The target is a histidine kinase from Actinomycetes, or possibly a single domain of it. Its site combines a helical face, where small alanines lie among charged residues, with neighbouring strands and loops.

Target sequence: MQSERIDRVIAAVSAVDGVIGLHSAPGVPTTYLPGRIVGGVRLNDSGGKVHVVLELRSALLETAERVRQAASVAAGVPVDVVVGDVAAPESLSSPTPRSEQ

The binder is a nanobody with this starting sequence: QVQLQESGGGLVQPGGSLRLSCAASGFTFDNAIMSWVRQAPGEGREWVSSIILYNGNTYYADSVKGRFTIARDNVKNTLYLLMDSLKSDDTAVYYCARIDLNSPRPRYKYWGQGTQVTVSS

Predicted structure:
Amino acid sequence: MQSERIDRVIAAVSAVDGVIGLHSAPGVPTTYLPGRIVGGVRLNDSGGKVHVVLELRSALLETAERVRQAASVAAGVPVDVVVGDVAAPESLSSPTPRSEQ
Amino acid sequence: QVQLQESGGGLVQPGGSLRLSCAASGFTFDNAIMSWVRQAPGEGREWVSSIILYNGNTYYADSVKGRFTIARDNVKNTLYLLMDSLKSDDTAVYYCARIDLNSPRPRYKYWGQGTQVTVSS
Repeated sequence: MQSERIDRVIAAVSAVDGVIGLHSAPGVPTTYLPGRIVGGVRLNDSGGKVHVVLELRSALLETAERVRQAASVAAGVPVDVVVGDVAAPESLSSPTPRSEQ
Repeated sequence: QVQLQESGGGLVQPGGSLRLSCAASGFTFDNAIMSWVRQAPGEGREWVSSIILYNGNTYYADSVKGRFTIARDNVKNTLYLLMDSLKSDDTAVYYCARIDLNSPRPRYKYWGQGTQVTVSS
């Protein structure tokens, strides 16, 4: 189902370190679901697009590539990624990954 | 204040099993996605499994499908990850996290501190 694939992509993309969330702006790919409108993601049978907001940090291209991989695996099709915005990290309670293993 | 706390990690041999728990407080289990996400040393985060709380539908990464089961107990406000047939590639810190689907920008806002799972012979 389309809603299943969309929610799976939301869960996977949002789990990538350095992703603030989907980009909600005029003109982003948009999916219409029962009772929901999801901005920043659209999938079809052969591919998809996600637009994300990333944290302002070095290695933005590496983060975008990780988003592309995560989205593609979750969707089961190739997904293109657009970094629609870069923002300062919000004040959140989150785990600190082990960055120097 | 929203809090998530994982437990149940440990050292286990290949082929073994573990049950992870995530105790949740400060919110109701309703219009949200609850997820398990893992991170191995030197790697990025990897999504493992999710449950959509409003309909109970569950989803799994291909790497764990058929071996792991996500479940919830709404009375205890607890999320579980039942892990079977563990492999060395499953070694990671496992986090639980929540996305509020009513938010205009869905994202994992709250995370636990993680529980270590180590699979080694």

Residues are numbered sequentially along each chain, without an antibody numbering scheme. Every structure and every effect on binding described here is predicted by computation, and none is measured. Each mutant is made from, and compared with, the best design so far, called the parent.

Binder Y108, in CDR3, lies against target A11, S14 and A15 and hydrogen-bonds to the A11 backbone. How does Y108P look for binding?

Poor; predicted binding deteriorates. The mutant cannot be placed reliably on the target. Proline has neither the broad ring nor the hydroxyl of tyrosine, so it probably gives up both the cover over this helix and the hydrogen bond.

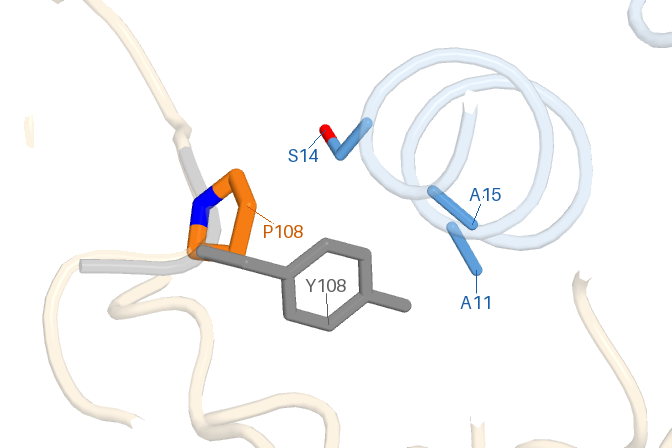
Y108P beside target A11, S14 and A15, with the old side chain gray, the new one orange and the target's residues blue. Only one of the repeated predictions is pictured each time, with dashes for its possible hydrogen bonds; the description keeps to bonds found in a majority of the models.

Binder I99, also in CDR3, rests against target I10. Which tag fits the I99T mutant: better, worse or tie?

Worse, by prediction. Its new contacts are uncertain, but threonine is smaller and more polar than isoleucine and is likely a poorer partner for the target's hydrophobic I10.

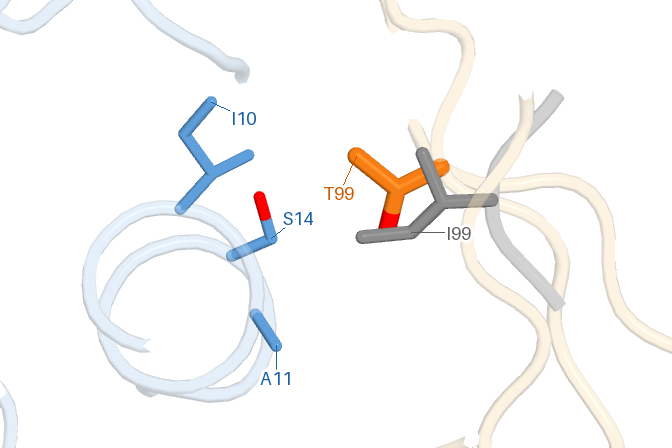
I99T with target I10, A11 and S14.

Binder I52 in CDR2 leans on target D7, while R105 in CDR3 grazes target I20 and L22. If we swap in I52H and R105F, does the binder hold on any differently?

Yes, it is predicted to lose some hold. No trustworthy pose emerges to explain this, and either replacement could be responsible.

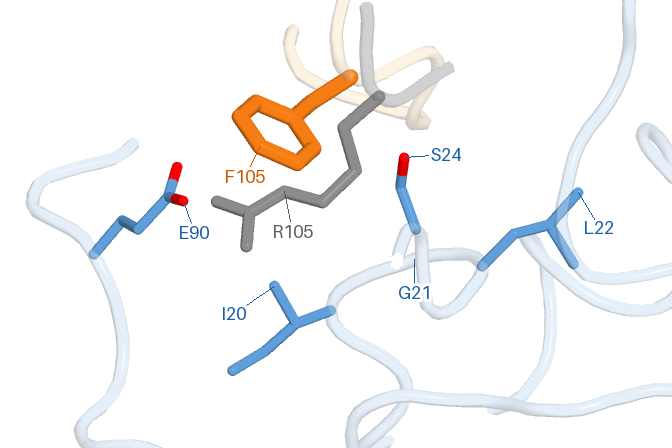
R105F laid onto the parent's pose, near target I20, G21, L22 and S24.

In the binder's CDR3, P106 lightly brushes target I10, S14, G21 and L22, and Y110 makes no lasting contact. How does P106W with Y110H look?

Unfavorable; computed binding declines, and the arrangement of the complex is unclear. Tryptophan may crowd the site or alter a loop shaped by proline, though its effect cannot be separated from that of Y110H.

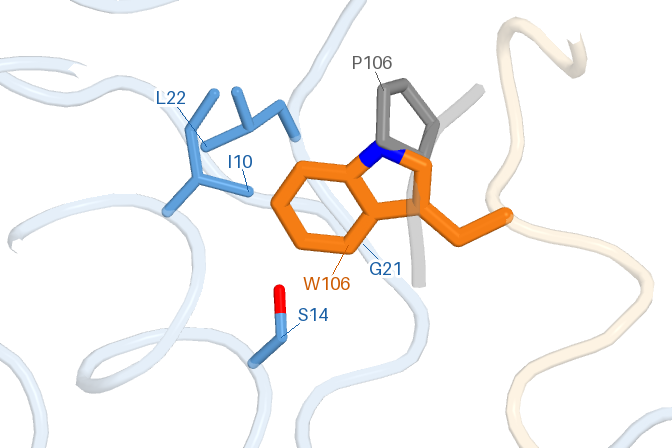
P106W laid onto the parent's pose, with target I10, S14, G21 and L22.

Binder R107, in CDR3, lies against I20 on a target strand. Is R107N better, worse or a tie?

Worse in the calculation, with no dependable pose. Arginine's long hydrocarbon stem can serve as a packing surface, and the shorter asparagine may fail to reach target I20.

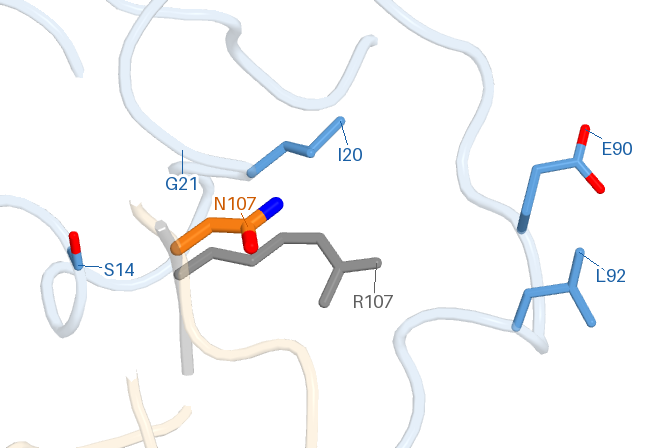
R107N near target S14, I20 and G21.

Binder N31 in CDR1 has no steady partner, whereas Y108 covers target A11, S14 and A15. Do N31D and Y108K together change the binder's grip?

Yes, the modelled grip weakens. The new contacts cannot be read with confidence. Lysine, like proline before it, removes the aromatic ring from a largely nonpolar patch, which is a plausible cause, although N31D may contribute.

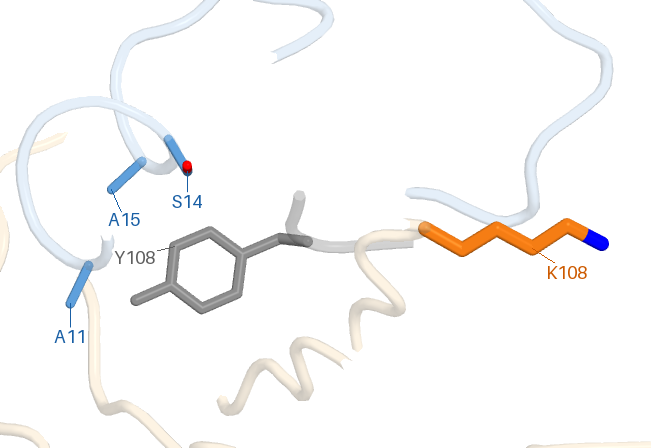
Y108K laid onto the parent's pose, beside target A11, S14 and A15.

Binder I33 in CDR1 touches target D7 and A11, and binder I52 also meets D7. Which tag suits I33L with I52A: better, worse or tie?

Better, as predicted binding improves, and this mutant becomes the parent. L33 keeps the old contacts and adds target I10. A52 only skims target D7, against which binder Y59 now settles. Leucine's shape may suit the helix, and alanine may make room for Y59, but neither replacement can be credited alone.

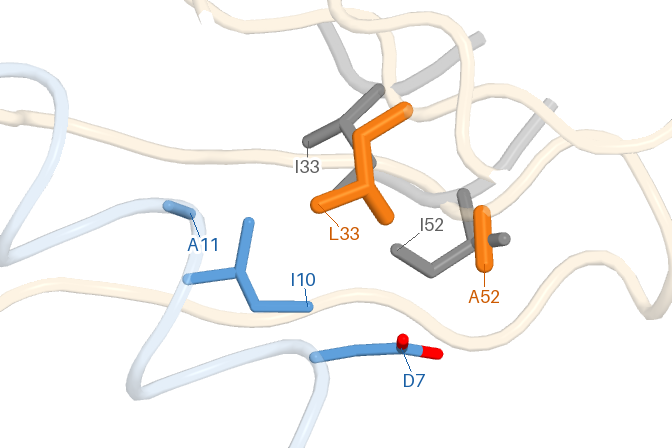
I33L and I52A with target D7, I10 and A11.

Binder S35 in CDR1 just reaches target A11, and binder R105 now skims target I20, G21, L22, S24 and V53. How do S35M and R105V look together?

Very poor; predicted binding falls sharply, and no reliable pose is found. Methionine might crowd the helix, or the branched valine might distort CDR3, but the parent's faint contacts do not settle the matter.

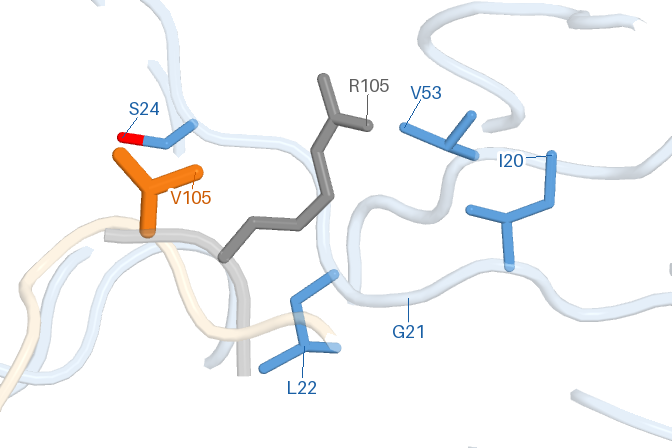
R105V with target I20, G21, L22, S24 and V53.

Binder S50 in CDR2 grazes target A11, and L101 in CDR3 presses against target R36. Is S50Y with L101W better, worse or a tie?

Far worse, by computation. The mutant's placement is uncertain. Both replacements add a large aromatic ring close to the target, so crowding at either position is a reasonable guess.

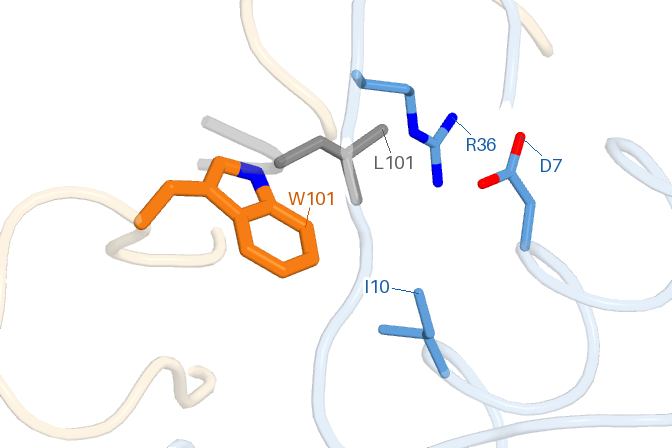
L101W laid onto the parent's pose, near target D7, I10 and R36.

Binder L101 sits against R36, which belongs to a target strand. How does L101A look for binding?

Very promising: predicted binding improves greatly, and L101A joins I33L and I52A in the parent. The pose shifts, and the A101 backbone hydrogen-bonds to target R36. Binder N102 now lies against R36 and bonds to the backbone of target G35 and I37. In exchange, binder I99 leaves target I10, and binder P104 loses its backbone bond to target S24. The smaller side chain probably lets CDR3 approach the strand closely enough to pair with it.

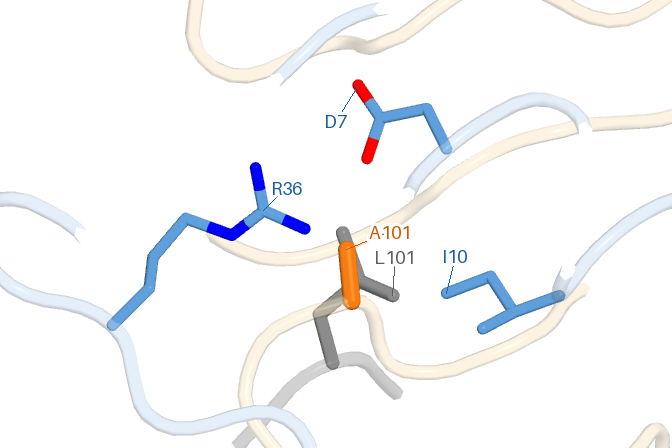
L101A with target D7, I10 and R36.

In this parent's CDR3, S103 pairs backbone to backbone with target I37 and G39. P106 does likewise with target L22, while nestling against I10 and L22. Which tag fits S103M with P106Y: better, worse or tie?

Worse, by a wide predicted margin. Neither new residue keeps a steady contact, and binder A101 and N102 lose their hydrogen bonds, although binder Y54 gains packing against target D7. The added bulk at one or both positions seems to lift the loop away.

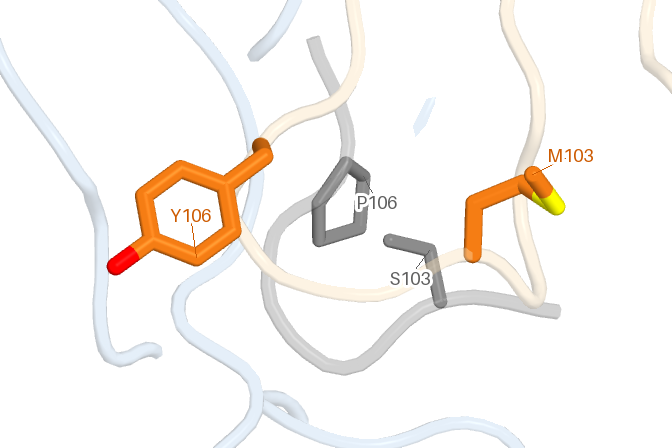
P106Y and S103M, with the parent laid onto the mutant's pose.

The ring of binder P106 fits against target I10 and L22. If we swap in P106S alone, does the binder hold on any differently?

Yes, its computed hold is much weaker. S106 only brushes target L22. Elsewhere, binder L33 leaves target I10, and the bonds from binder N102 to target G35 and from binder S103 to target I37 disappear. Proline likely supplies both a snug hydrophobic fit and the stiffness that keeps its neighbours aligned.

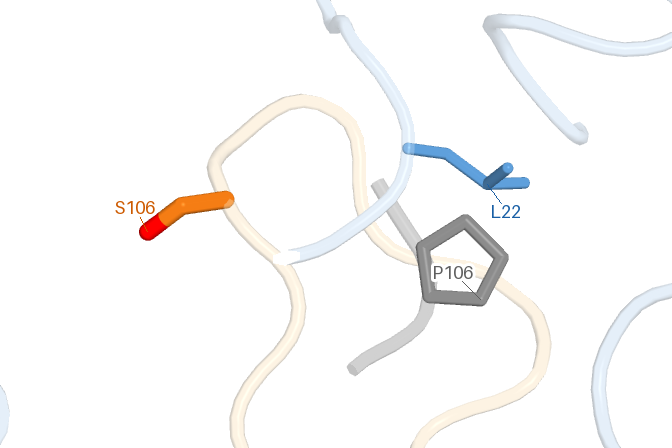
P106S beside target L22, with the parent laid onto the mutant's pose.

Binder A101 hydrogen-bonds through its backbone to target R36. How does A101D look?

Very poor; expected binding drops steeply, leaving no credible pose. Aspartate might seem a natural partner for arginine, but it is costly to bury, and the target's acidic D7 is nearby. Together with the leucine and tryptophan results, this suggests a need for a small, neutral side chain.

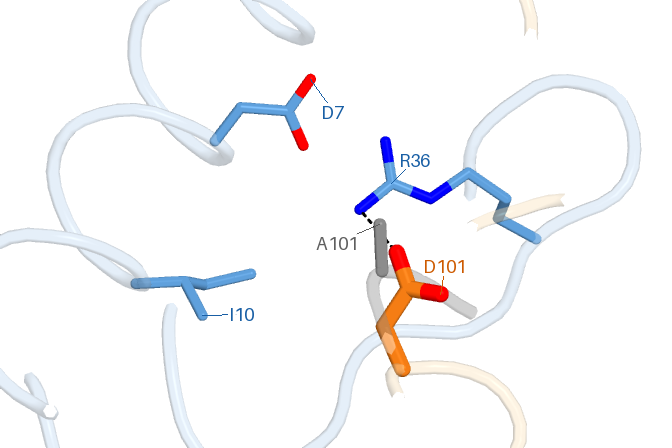
A101D with target D7, I10 and R36.

Binder Y54, in CDR2, hydrogen-bonds to target D7 and R36. Is Y54W better, worse or a tie?

Far worse in prediction, and the geometry is unresolved. Tyrosine's hydroxyl can both donate and accept hydrogen bonds. Tryptophan is bulkier and its ring NH only donates, so it probably cannot bridge the acid and the arginine.

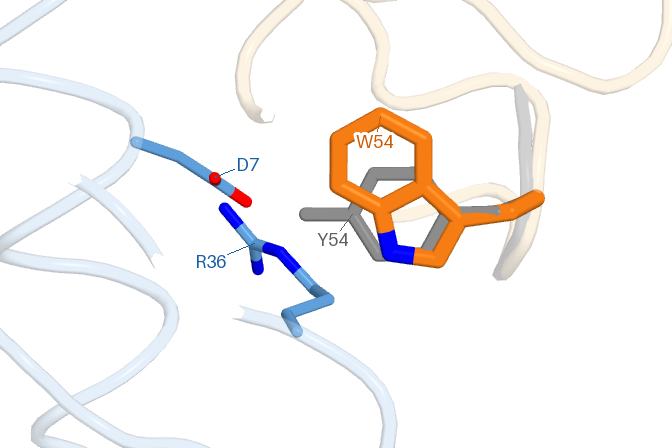
Y54W laid onto the parent's pose, with target D7 and R36.

Binder Y59 in CDR2 lies across target E4, D7 and R8 and hydrogen-bonds to D7, while K109 in CDR3 has no regular contact. Do Y59W and K109V alter the binder's hold?

Yes, it is predicted to lose much of it. W59 still touches target D7 and R8 but gives up E4 and the hydrogen bond, and V109 remains out of contact. Binder W47 leaves target A11, while binder I99 and W111 pick up target I10 and L92, respectively. The missing hydroxyl is a likely cause, though K109V cannot be excluded.

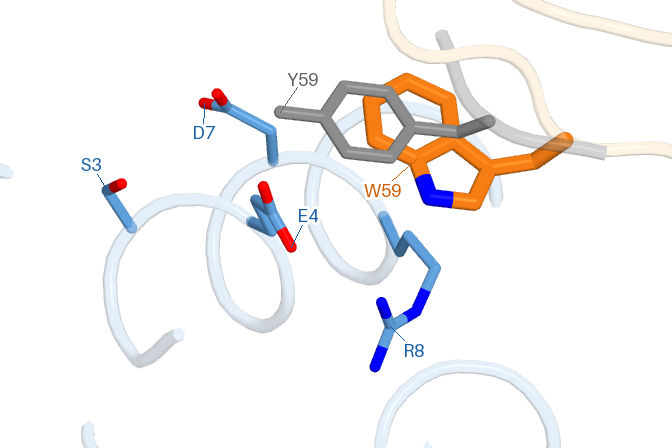
Y59W with target S3, E4, D7 and R8.

Binder Y54 links target D7 to R36 through hydrogen bonds. How does Y54E look for binding?

Very poor; modelled binding deteriorates greatly. E54 finds no steady partner. Binder Y59 loses its bond to target D7, and binder N102 its bonds to target G35 and I37, although binder I99 regains target I10. Glutamate is shorter and may be repelled by D7, so, like tryptophan, it apparently cannot reproduce tyrosine's bridge.

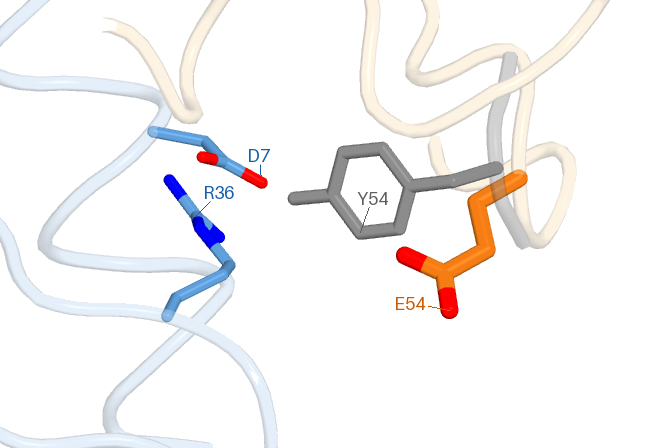
Y54E with target D7 and R36.

Binder N57 in CDR2 grazes target E4, and binder Y108 still covers target A11, S14 and A15, bonding to the A11 backbone. Which tag fits N57D with Y108P: better, worse or tie?

Much worse, according to the prediction. The pose shifts: P108 touches only target S14, D57 loses contact, and binder L33 picks up target A11. Y108P alone is unfavorable in the starting design, so it probably explains part of the loss, while D57 may add repulsion from target E4.

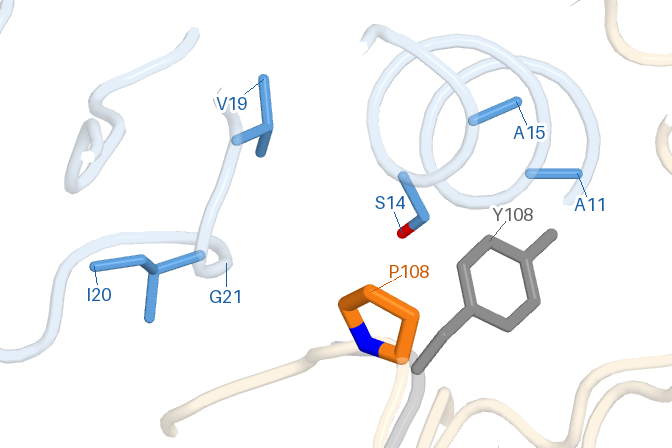
Y108P with target A11, S14, A15, V19, I20 and G21.

Binder N57 sits at the edge of target E4, and binder Y59 spans target E4, D7 and R8. If we swap in N57K and Y59H, does the grip change?

Yes, the predicted grip is far weaker, with no clear pose to inspect. Histidine may fall short of tyrosine's bond to target D7, in keeping with the Y59W mutant, but both results involve a second replacement.

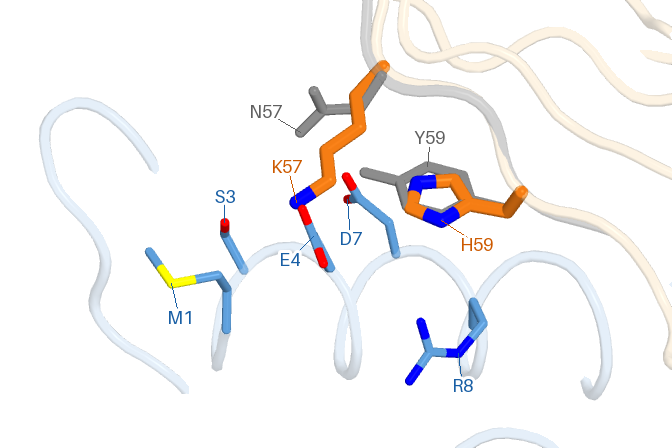
Y59H and N57K laid onto the parent's pose, near target E4, D7 and R8.

Binder P106 contacts target I10 and L22 and pairs with the L22 backbone. How does P106F look?

Very poor; computed binding falls a long way. In a shifted pose, F106 touches target I10, S14, V19, I20 and G21, while binder Y54 bonds to target S3 and binder I99 and K109 engage target S14. However, the pairing with L22 is gone, as are the bonds from binder N102 to target G35 and I37 and from binder S103 to I37. The wider packing apparently cannot repay the disruption of the loop's hydrogen bonds.

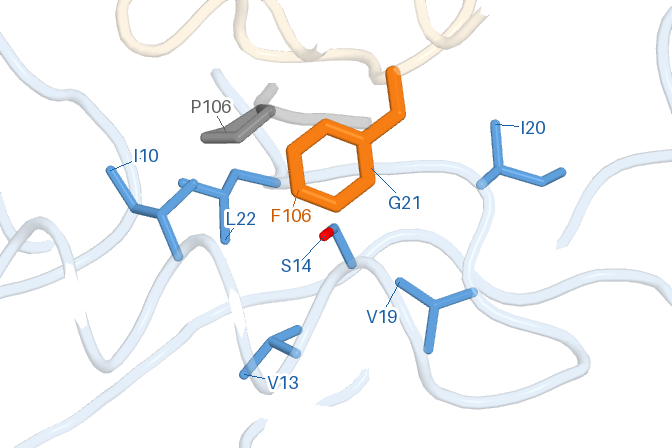
P106F with target I10, S14, V19, I20, G21 and L22, the parent laid onto the mutant's pose.

The best design overall carries I33L, I52A and L101A. It ranks far above the start in predicted binding, and its interface is modelled with confidence.

Final sequence: QVQLQESGGGLVQPGGSLRLSCAASGFTFDNALMSWVRQAPGEGREWVSSIALYNGNTYYADSVKGRFTIARDNVKNTLYLLMDSLKSDDTAVYYCARIDANSPRPRYKYWGQGTQVTVSS

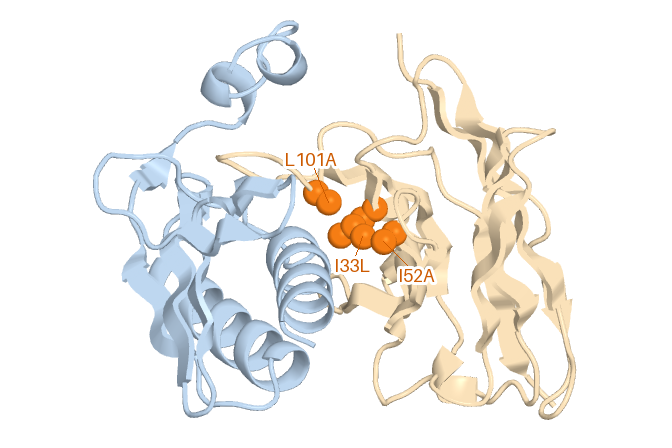
The whole final complex, with the target pale blue, the binder pale orange and the side chains that differ from the start as orange spheres.

Against this target, the predictions favor a CDR3 that lies close enough to hydrogen-bond with the target backbone at L22, G35, I37 and G39. That calls for a small, neutral alanine at binder position 101, next to the bonding residues N102 and S103, and a compact, rigid proline at 106 against target I10 and L22.

Along the helix, they favor binder tyrosines: Y54 bridging target D7 and R36, Y59 lying across target E4, D7 and R8, and Y108 covering target A11, S14 and A15. Leucine at binder position 33 and alanine at 52 are supported as a pair. The binder's framework adds hydrophobic packing from V37 and W47 and a salt bridge from R45 to target D17, though no mutant tests these positions.

The predictions argue against bulk or negative charge at binder position 101, against serine or aromatic rings at 106, and against replacing the interface tyrosines. Extra side-chain contacts appear to be a poor trade when they cost CDR3 its hydrogen bonds to the target backbone.